# Minibinder design against an Xre/MbcA/ParS-like antitoxin domain

This site posed a problem of mixed chemistry: exposed aromatic and aliphatic side chains lay among charged ones, mostly acidic. A binder had to cover the greasy surface without stranding the neighboring charges. The target was the antitoxin Xre/MbcA/ParS-like toxin-binding domain-containing protein from the Parcubacteria group. All structures and outcomes here were computed predictions, not laboratory measurements.

Target sequence: MALYLSVRTIMQKNRELLDLLDPLEDVLSFDLTAHLLGVSREQLFKYDALSEDIPSHVEARVRFLNAVCGYLLGAYNDDGIRAWFLRKRVQLDNKSPAGVLSGEWNPDDAKPRAVLKLARQLIS

Starting 65-residue minibinder: MTVAERFFRIKMALLMLYRSLKRELAGAGPSAADALEAIFKAILAIIEAQEEREERRERRGERPQ

Folding the sequences together gives this model.
Amino acid sequence: MALYLSVRTIMQKNRELLDLLDPLEDVLSFDLTAHLLGVSREQLFKYDALSEDIPSHVEARVRFLNAVCGYLLGAYNDDGIRAWFLRKRVQLDNKSPAGVLSGEWNPDDAKPRAVLKLARQLIS
Amino acid sequence: MTVAERFFRIKMALLMLYRSLKRELAGAGPSAADALEAIFKAILAIIEAQEEREERRERRGERPQ
């Protein structure tokens, strides 16, 4: 009984994360999403296919990107959001948000927080 | 284009079809969702088996005919 409930809870969590990941991929495209999450295209496919569990550090990045995109959706369509991630910013040491959110990064790091601050300023 | 790249395009097309059907079947109940997921995974397994066969042929230099 306890093992069955634990497995069911994990499977339900993975499906709920896909409810966050699927719209993110629709807005940003598959390739940009894989880049921002710091995973290969093949690994992102495995998450989408429910072939592997989404690790907690990837989950944190998915939730962070959903927060960023939530602010951007108030100001831009999908094309505008994609361009926003690619545009170089003085506030990010002349890097784009996609450049800052590459490789190993955590939502609590200073540069990712600066990306979130830039997005939040669009609505405040 | 490599074998892996060709098959990834096929798998992405399958995934996009699966996601579209999942959205259309939203609210049809958990039995329908489970069946769709099982069908998707079965087709994916068939595609991945064919990909592995073609990758092995490429590594050995064998021709398809």
């Amino acid at each position: 009984m306890a093992l069955y409930l634990s497995v069911r809870t994990i499977m339900q969590k993975n499906r709920e994360l896909l409810d966050l990941l699927d719209p993110l991929e629709d807005v940003l495209s598959f390739d940009l999403t894989a880049h921002l999450l710091g995973v290969s295209r093949e690994q992102l496919f495995k998450y989408d296919a429910l072939s592997e569990d989404i690790p907690s550090h990837v989950e944190a990045r998915v939730r962070f990107l959903n927060a960023v995109c939530g602010y951007l959706l108030g100001a831009y369509n999908d094309d505008g959001i994609r361009a926003w991630f690619l545009r170089k910013r003085v506030q990010l040491d002349n890097k784009s948000p996609a450049g800052v959110l590459s490789g190993e990064w955590n939502p609590d790091d200073a540069k990712p927080r600066a990306v979130l601050k830039l997005a939040r300023q669009l609505i405040s | 284009m490599t074998v892996a790249e060709r098959f990834f395009r096929i798998k992405m097309a399958l995934l996009m079809l699966y996601r579209s059907l999942k959205r259309e079947l939203a609210g049809a109940g958990p039995s329908a969702a489970d069946a769709l997921e099982a069908i998707f995974k079965a087709i994916l397994a068939i595609i991945e088996a064919q990909e592995e066969r073609e990758e092995r042929r490429e590594r050995r230099g064998e021709r398809p005919q």

Initially, the binder's first helix lay against target Phe30 and Phe45 and reached the acidic cluster of Asp22, Glu25 and Asp26. Its second helix met target Arg15, Phe45, Ala49 and Leu50. Each candidate was made from, and compared with, the best design so far, called the template. All mutations were in the binder.

1. Arg23→Lys/Glu55→Val gave a better predicted binder and became the template. On helix 1, Arg23 had only grazed target Asp26, whereas lysine formed a salt bridge with it. Position 55, on helix 2, had no lasting target contact either way. The new charge pair may have helped, but the two mutations were not tested separately.

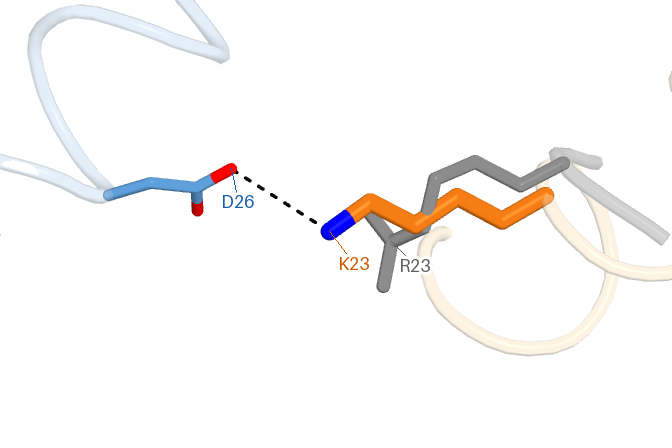
Arg23→Lys beside target Asp26, with the old side chain gray, the new one orange and target residues blue. The close-ups each come from a single predicted structure, whose polar contacts are dashed; the text follows the consensus of the predictions, so the two can differ.

2. Glu5→Arg/Phe8→Ile was a far poorer predicted binder and was discarded. The candidate could not be placed reliably on the target. Both positions lay on helix 1, where Glu5 had made no steady contact but Phe8 had nestled against target Phe30, Arg41, Glu42 and Phe45. Smaller, branched isoleucine probably could not cover that surface.

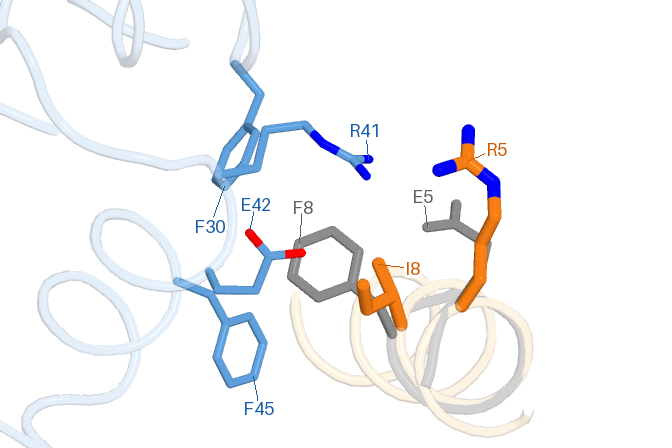
Phe8→Ile/Glu5→Arg overlaid on the template's pose, with target Phe30, Arg41, Glu42 and Phe45.

3. Lys11→Tyr/Leu44→Met also made a much poorer predicted binder, and the template stayed. Lys11 on helix 1 and Leu44 on helix 2 had both rested against target Phe45. Their replacements may have fitted poorly around that ring, though no dependable pose emerged to show how.

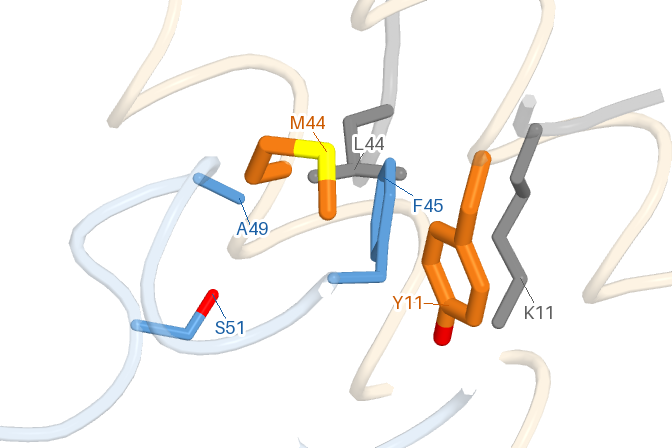
Leu44→Met/Lys11→Tyr near target Phe45, Ala49 and Ser51.

4. With Glu37→Tyr/Lys41→Met, the candidate was a far poorer predicted binder and was dropped. On helix 2, Glu37 had paired with target Arg15, while Lys41 had lain against target Leu50 and hydrogen-bonded to its backbone. Neither replacement could reproduce those polar interactions, which may explain why the binder's placement became uncertain.

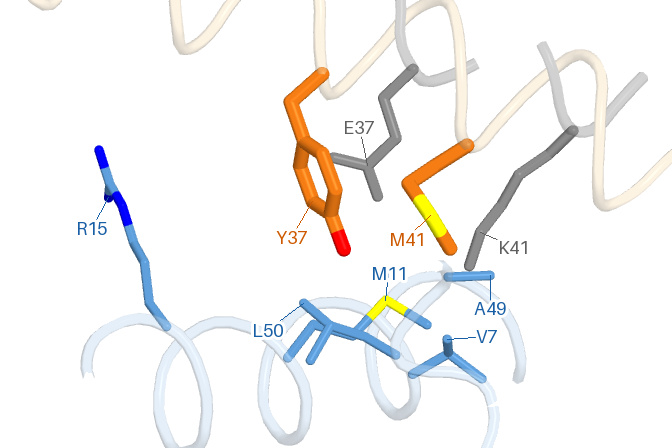
Glu37→Tyr/Lys41→Met with target Val7, Met11, Arg15, Ala49 and Leu50.

5. Arg19→Asn/Lys41→Met was set aside as a much poorer predicted binder. From helix 1, Arg19 had formed salt bridges with target Asp22, Glu25 and Asp26 and a hydrogen bond to the Asp22 backbone. Asparagine offered neither its reach nor its charge. No reliable pose resulted, and the loss of Lys41 could also have contributed.

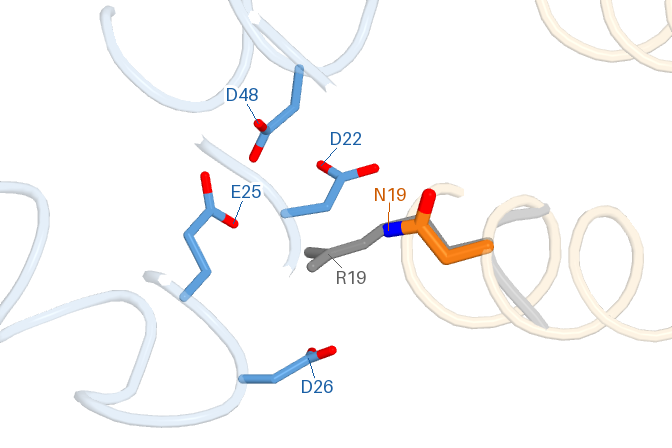
Arg19→Asn overlaid on the template's pose, with target Asp22, Glu25, Asp26 and Asp48.

6. Glu5→Phe/Glu37→Tyr produced a far poorer predicted binder and was not kept. Its position on the target was unresolved. Since Glu5 had lain outside the steady interface, the likelier cause was removing the acidic partner of target Arg15, a change shared with candidate 4.

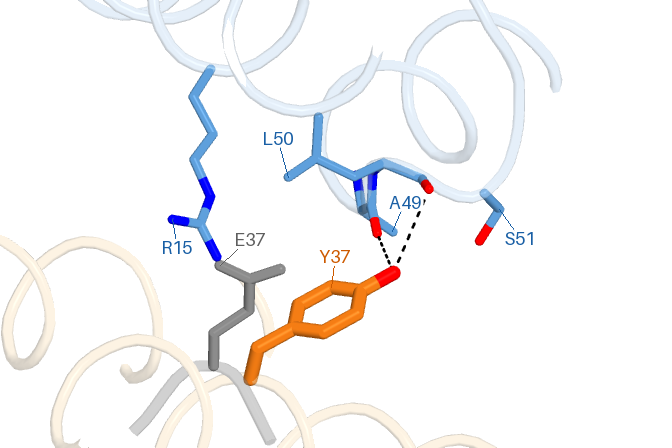
Glu37→Tyr near target Arg15, Ala49, Leu50 and Ser51.

7. Arg19→Ser/Leu44→Tyr left the template in place, being a much poorer predicted binder. Short, neutral serine could not pair with the target's acidic cluster, and tyrosine put a bulky ring where leucine had met target Phe45. Without a trustworthy pose, either remained a plausible cause.

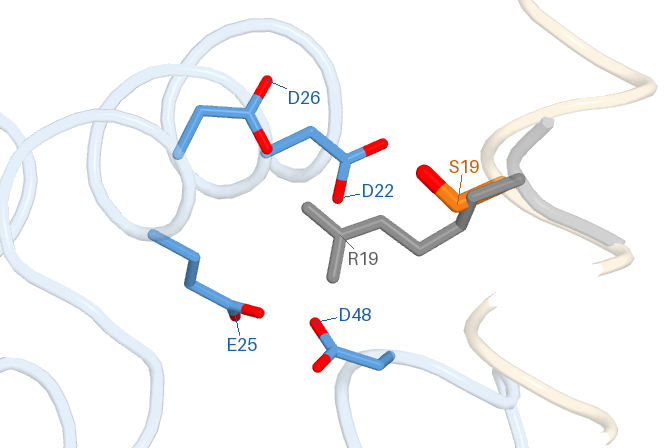
Arg19→Ser overlaid on the template's pose, with target Asp22, Glu25, Asp26 and Asp48.

8. Leu15→Val/Lys41→Leu was rejected as a far poorer predicted binder. No convincing arrangement of the complex appeared. Leu15, on helix 1, had contacted target Phe45 and Asp48, and valine is shorter and less suited to helices. Leucine at 41, like methionine, lacked the amine that had reached the backbone of target Leu50.

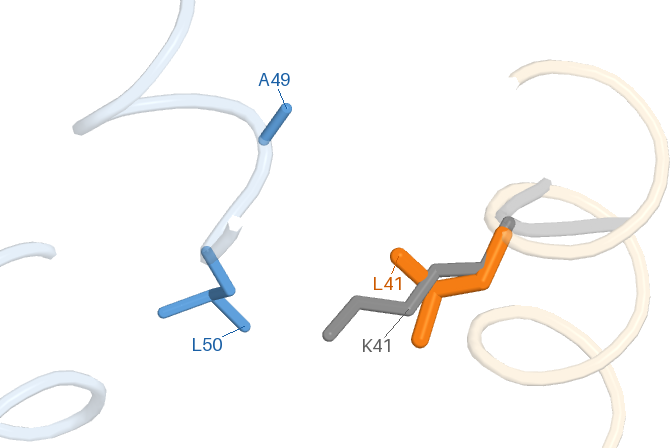
Lys41→Leu overlaid on the template's pose, with target Ala49 and Leu50.

9. Phe8→Trp/Ile39→Thr yielded a better predicted binder and became the template. Tryptophan kept phenylalanine's contacts with target Phe30, Arg41, Glu42 and Phe45, and its larger ring plausibly covered them more fully. Binder Arg19 also settled against target Glu25. Position 39, on helix 2, stayed off the interface, though an indirect effect could not be excluded.

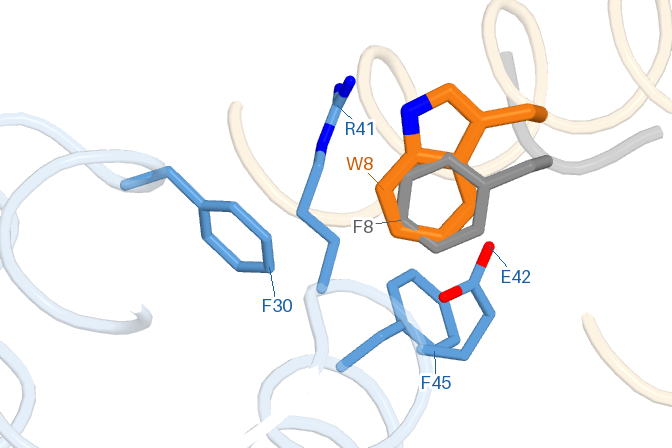
Phe8→Trp among target Phe30, Arg41, Glu42 and Phe45.

10. Lys22→Asn/Lys23→Asn made a much poorer predicted binder and went no further. These helix 1 lysines had formed salt bridges with target Asp22 and Asp26, respectively. Neutral asparagines gave no well-defined pose, suggesting that the acidic cluster needed positive charge at one or both positions.

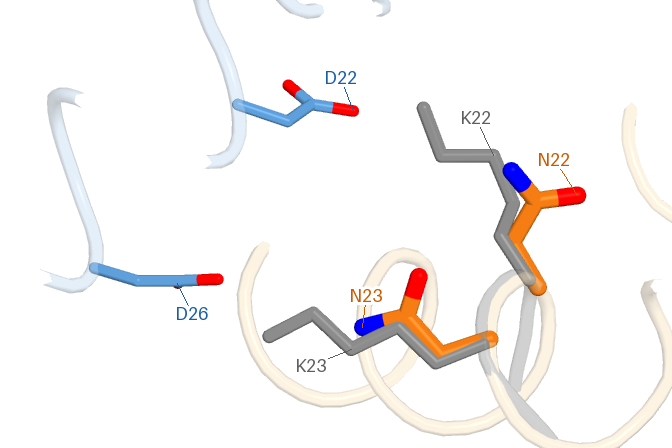
Lys22→Asn/Lys23→Asn overlaid on the template's pose, with target Asp22 and Asp26.

11. For Lys11→Phe/Glu37→Phe, the result was a far poorer predicted binder, also discarded. Lys11 had leaned on target Phe45, and Glu37 by now touched target Leu50 as well as pairing with Arg15. Phenylalanine might suit those nonpolar neighbors but could not replace the salt bridge, and the complex lacked a reliable pose.

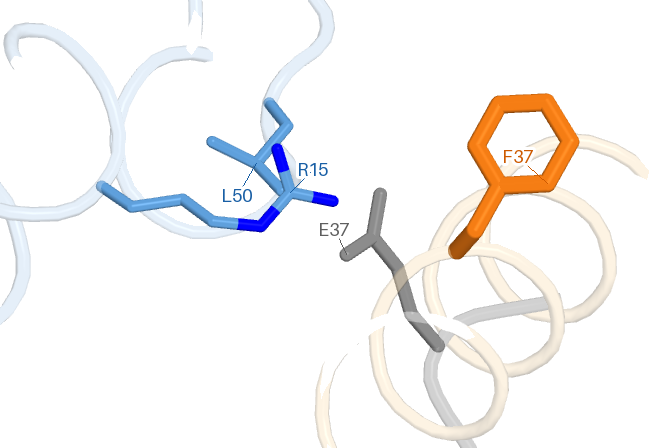
Glu37→Phe overlaid on the template's pose, with target Arg15 and Leu50.

12. Arg9→Pro/Arg19→Lys was a better predicted binder and took over as template. Lys19 retained salt bridges with target Asp22 and Glu25 but gave up the Asp26 bridge, the Asp22 backbone hydrogen bond and the packing against Glu25. Position 9 had no steady target contact before or after, and proline usually disrupts helices. The contacts did not explain the gain.

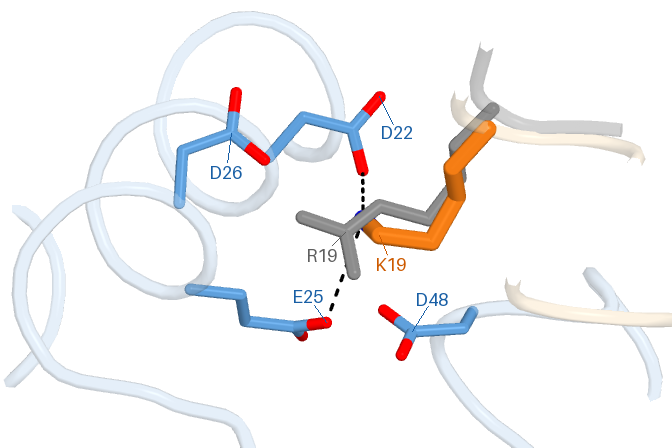
Arg19→Lys with target Asp22, Glu25, Asp26 and Asp48.

13. Leu15→Lys/Met16→Tyr gave a poorer predicted binder and was not adopted. Lys15 kept leucine's contacts, reached target Phe30 and formed salt bridges with target Glu25 and Asp48. However, binder Lys19 traded its bridges to target Asp22 and Glu25 for one to Asp26, while gaining packing and a backbone hydrogen bond at Asp22. The two lysines may have competed for the same acids. Tyr16, like methionine, only brushed target Phe30.

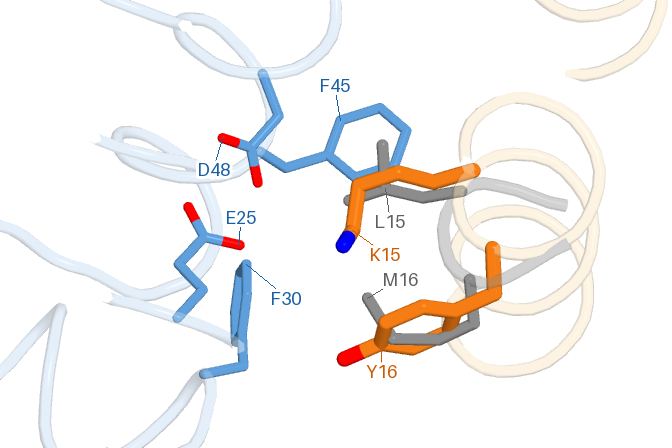
Leu15→Lys/Met16→Tyr near target Glu25, Phe30, Phe45 and Asp48.

14. Lys11→Arg/Leu44→Phe was a poorer predicted binder, so the template stood. Both new residues still touched target Phe45, and Phe44 also reached target Ala49. Meanwhile binder Met12 lost contact with Phe45, and binder Phe40 with Ala49. The larger side chains seemed to displace existing packing.

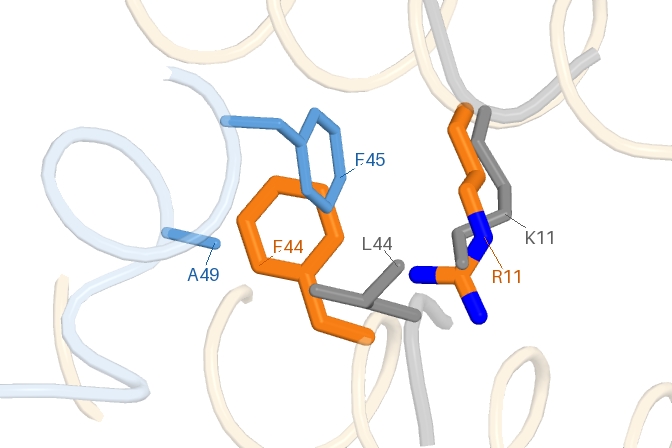
Leu44→Phe/Lys11→Arg beside target Phe45 and Ala49.

15. Lys22→Arg/Lys23→Arg came out about level as a predicted binder and was not carried forward. The salt bridges to target Asp22 and Asp26 persisted, and Arg22 added contact with target Leu18. Binder Asp34 paired with target Arg8, and binder Lys41 regained its since-lost hydrogen bond to the target Leu50 backbone. These additions brought no clear benefit. Either basic residue apparently served, so candidate 1's gain may not have depended on lysine itself.

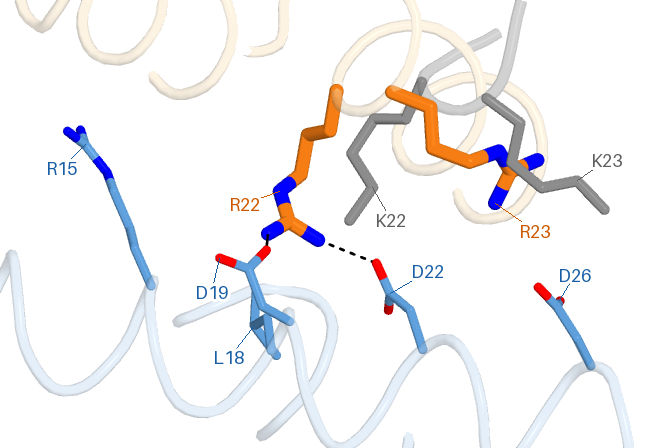
Lys22→Arg/Lys23→Arg with target Arg15, Leu18, Asp19, Asp22 and Asp26.

16. Lys22→Leu/Lys23→Glu proved a far poorer predicted binder and was dropped. Leucine could not form a salt bridge with target Asp22, and glutamate would be expected to repel target Asp26. As with the asparagines, no credible pose remained.

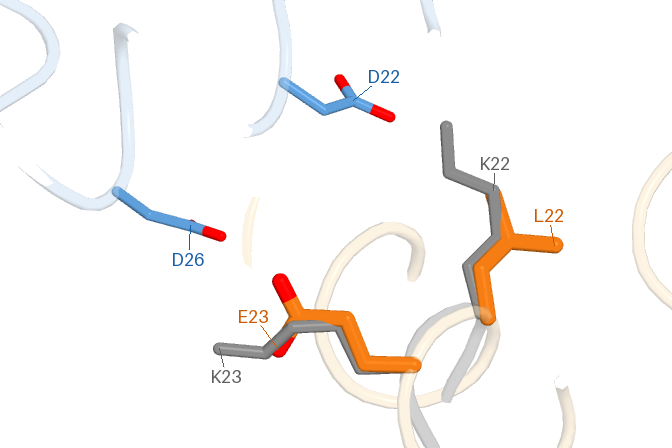
Lys22→Leu/Lys23→Glu overlaid on the template's pose, with target Asp22 and Asp26.

17. Trp8→Asn/Glu37→Tyr resulted in a much poorer predicted binder and was not retained. Of tryptophan's contacts, Asn8 kept only a glancing one with target Glu42, and binder Met12 lost target Phe45. Tyr37 still touched target Leu50 but lost the Arg15 salt bridge. New hydrogen bonds from binder Lys41 to target Ser51 and the Ala49 backbone evidently did not compensate.

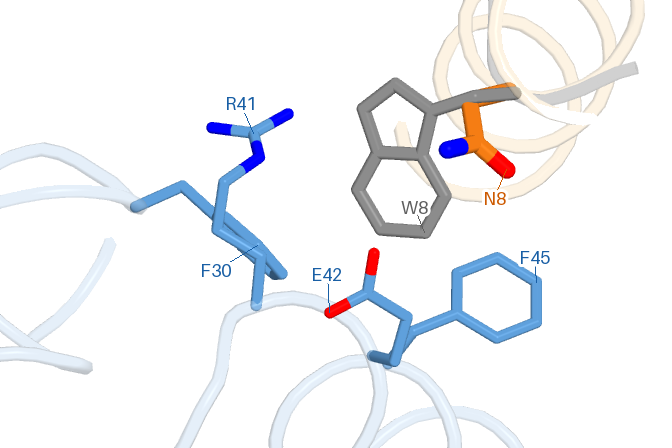
Trp8→Asn with target Phe30, Arg41, Glu42 and Phe45.

The best design was candidate 12, a far better predicted binder than the start, with a confidently modelled interface. It carried Phe8→Trp/Arg9→Pro/Arg19→Lys/Arg23→Lys/Ile39→Thr/Glu55→Val.

Final sequence: MTVAERFWPIKMALLMLYKSLKKELAGAGPSAADALEATFKAILAIIEAQEEREVRRERRGERPQ

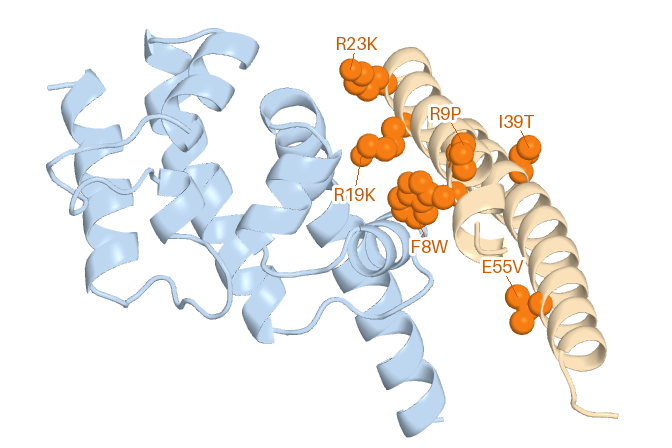
The final complex, with the target pale blue, the binder pale orange and side chains differing from the start as orange spheres.

The predictions favored a large aromatic residue at binder position 8, with tryptophan in the best design, against target Phe30, Arg41, Glu42 and Phe45. Binder Lys11, Met12, Leu15 and Leu44 completed the packing around target Phe45, while binder Phe40 covered target Ala49. Long, positive side chains at binder positions 19, 22 and 23 suited target Asp22, Glu25 and Asp26. On helix 2, glutamate at 37 was favored opposite target Arg15, and lysine at 41 beside target Leu50.

The predictions disfavored smaller residues at binder position 8, bulkier ones at 11 and 44, valine or lysine at 15, aromatics at 37, nonpolar residues at 41, and any loss of positive charge at 19 or the 22/23 pair. Because mutations always came in pairs, these preferences were inferences, strongest where a pattern recurred across candidates.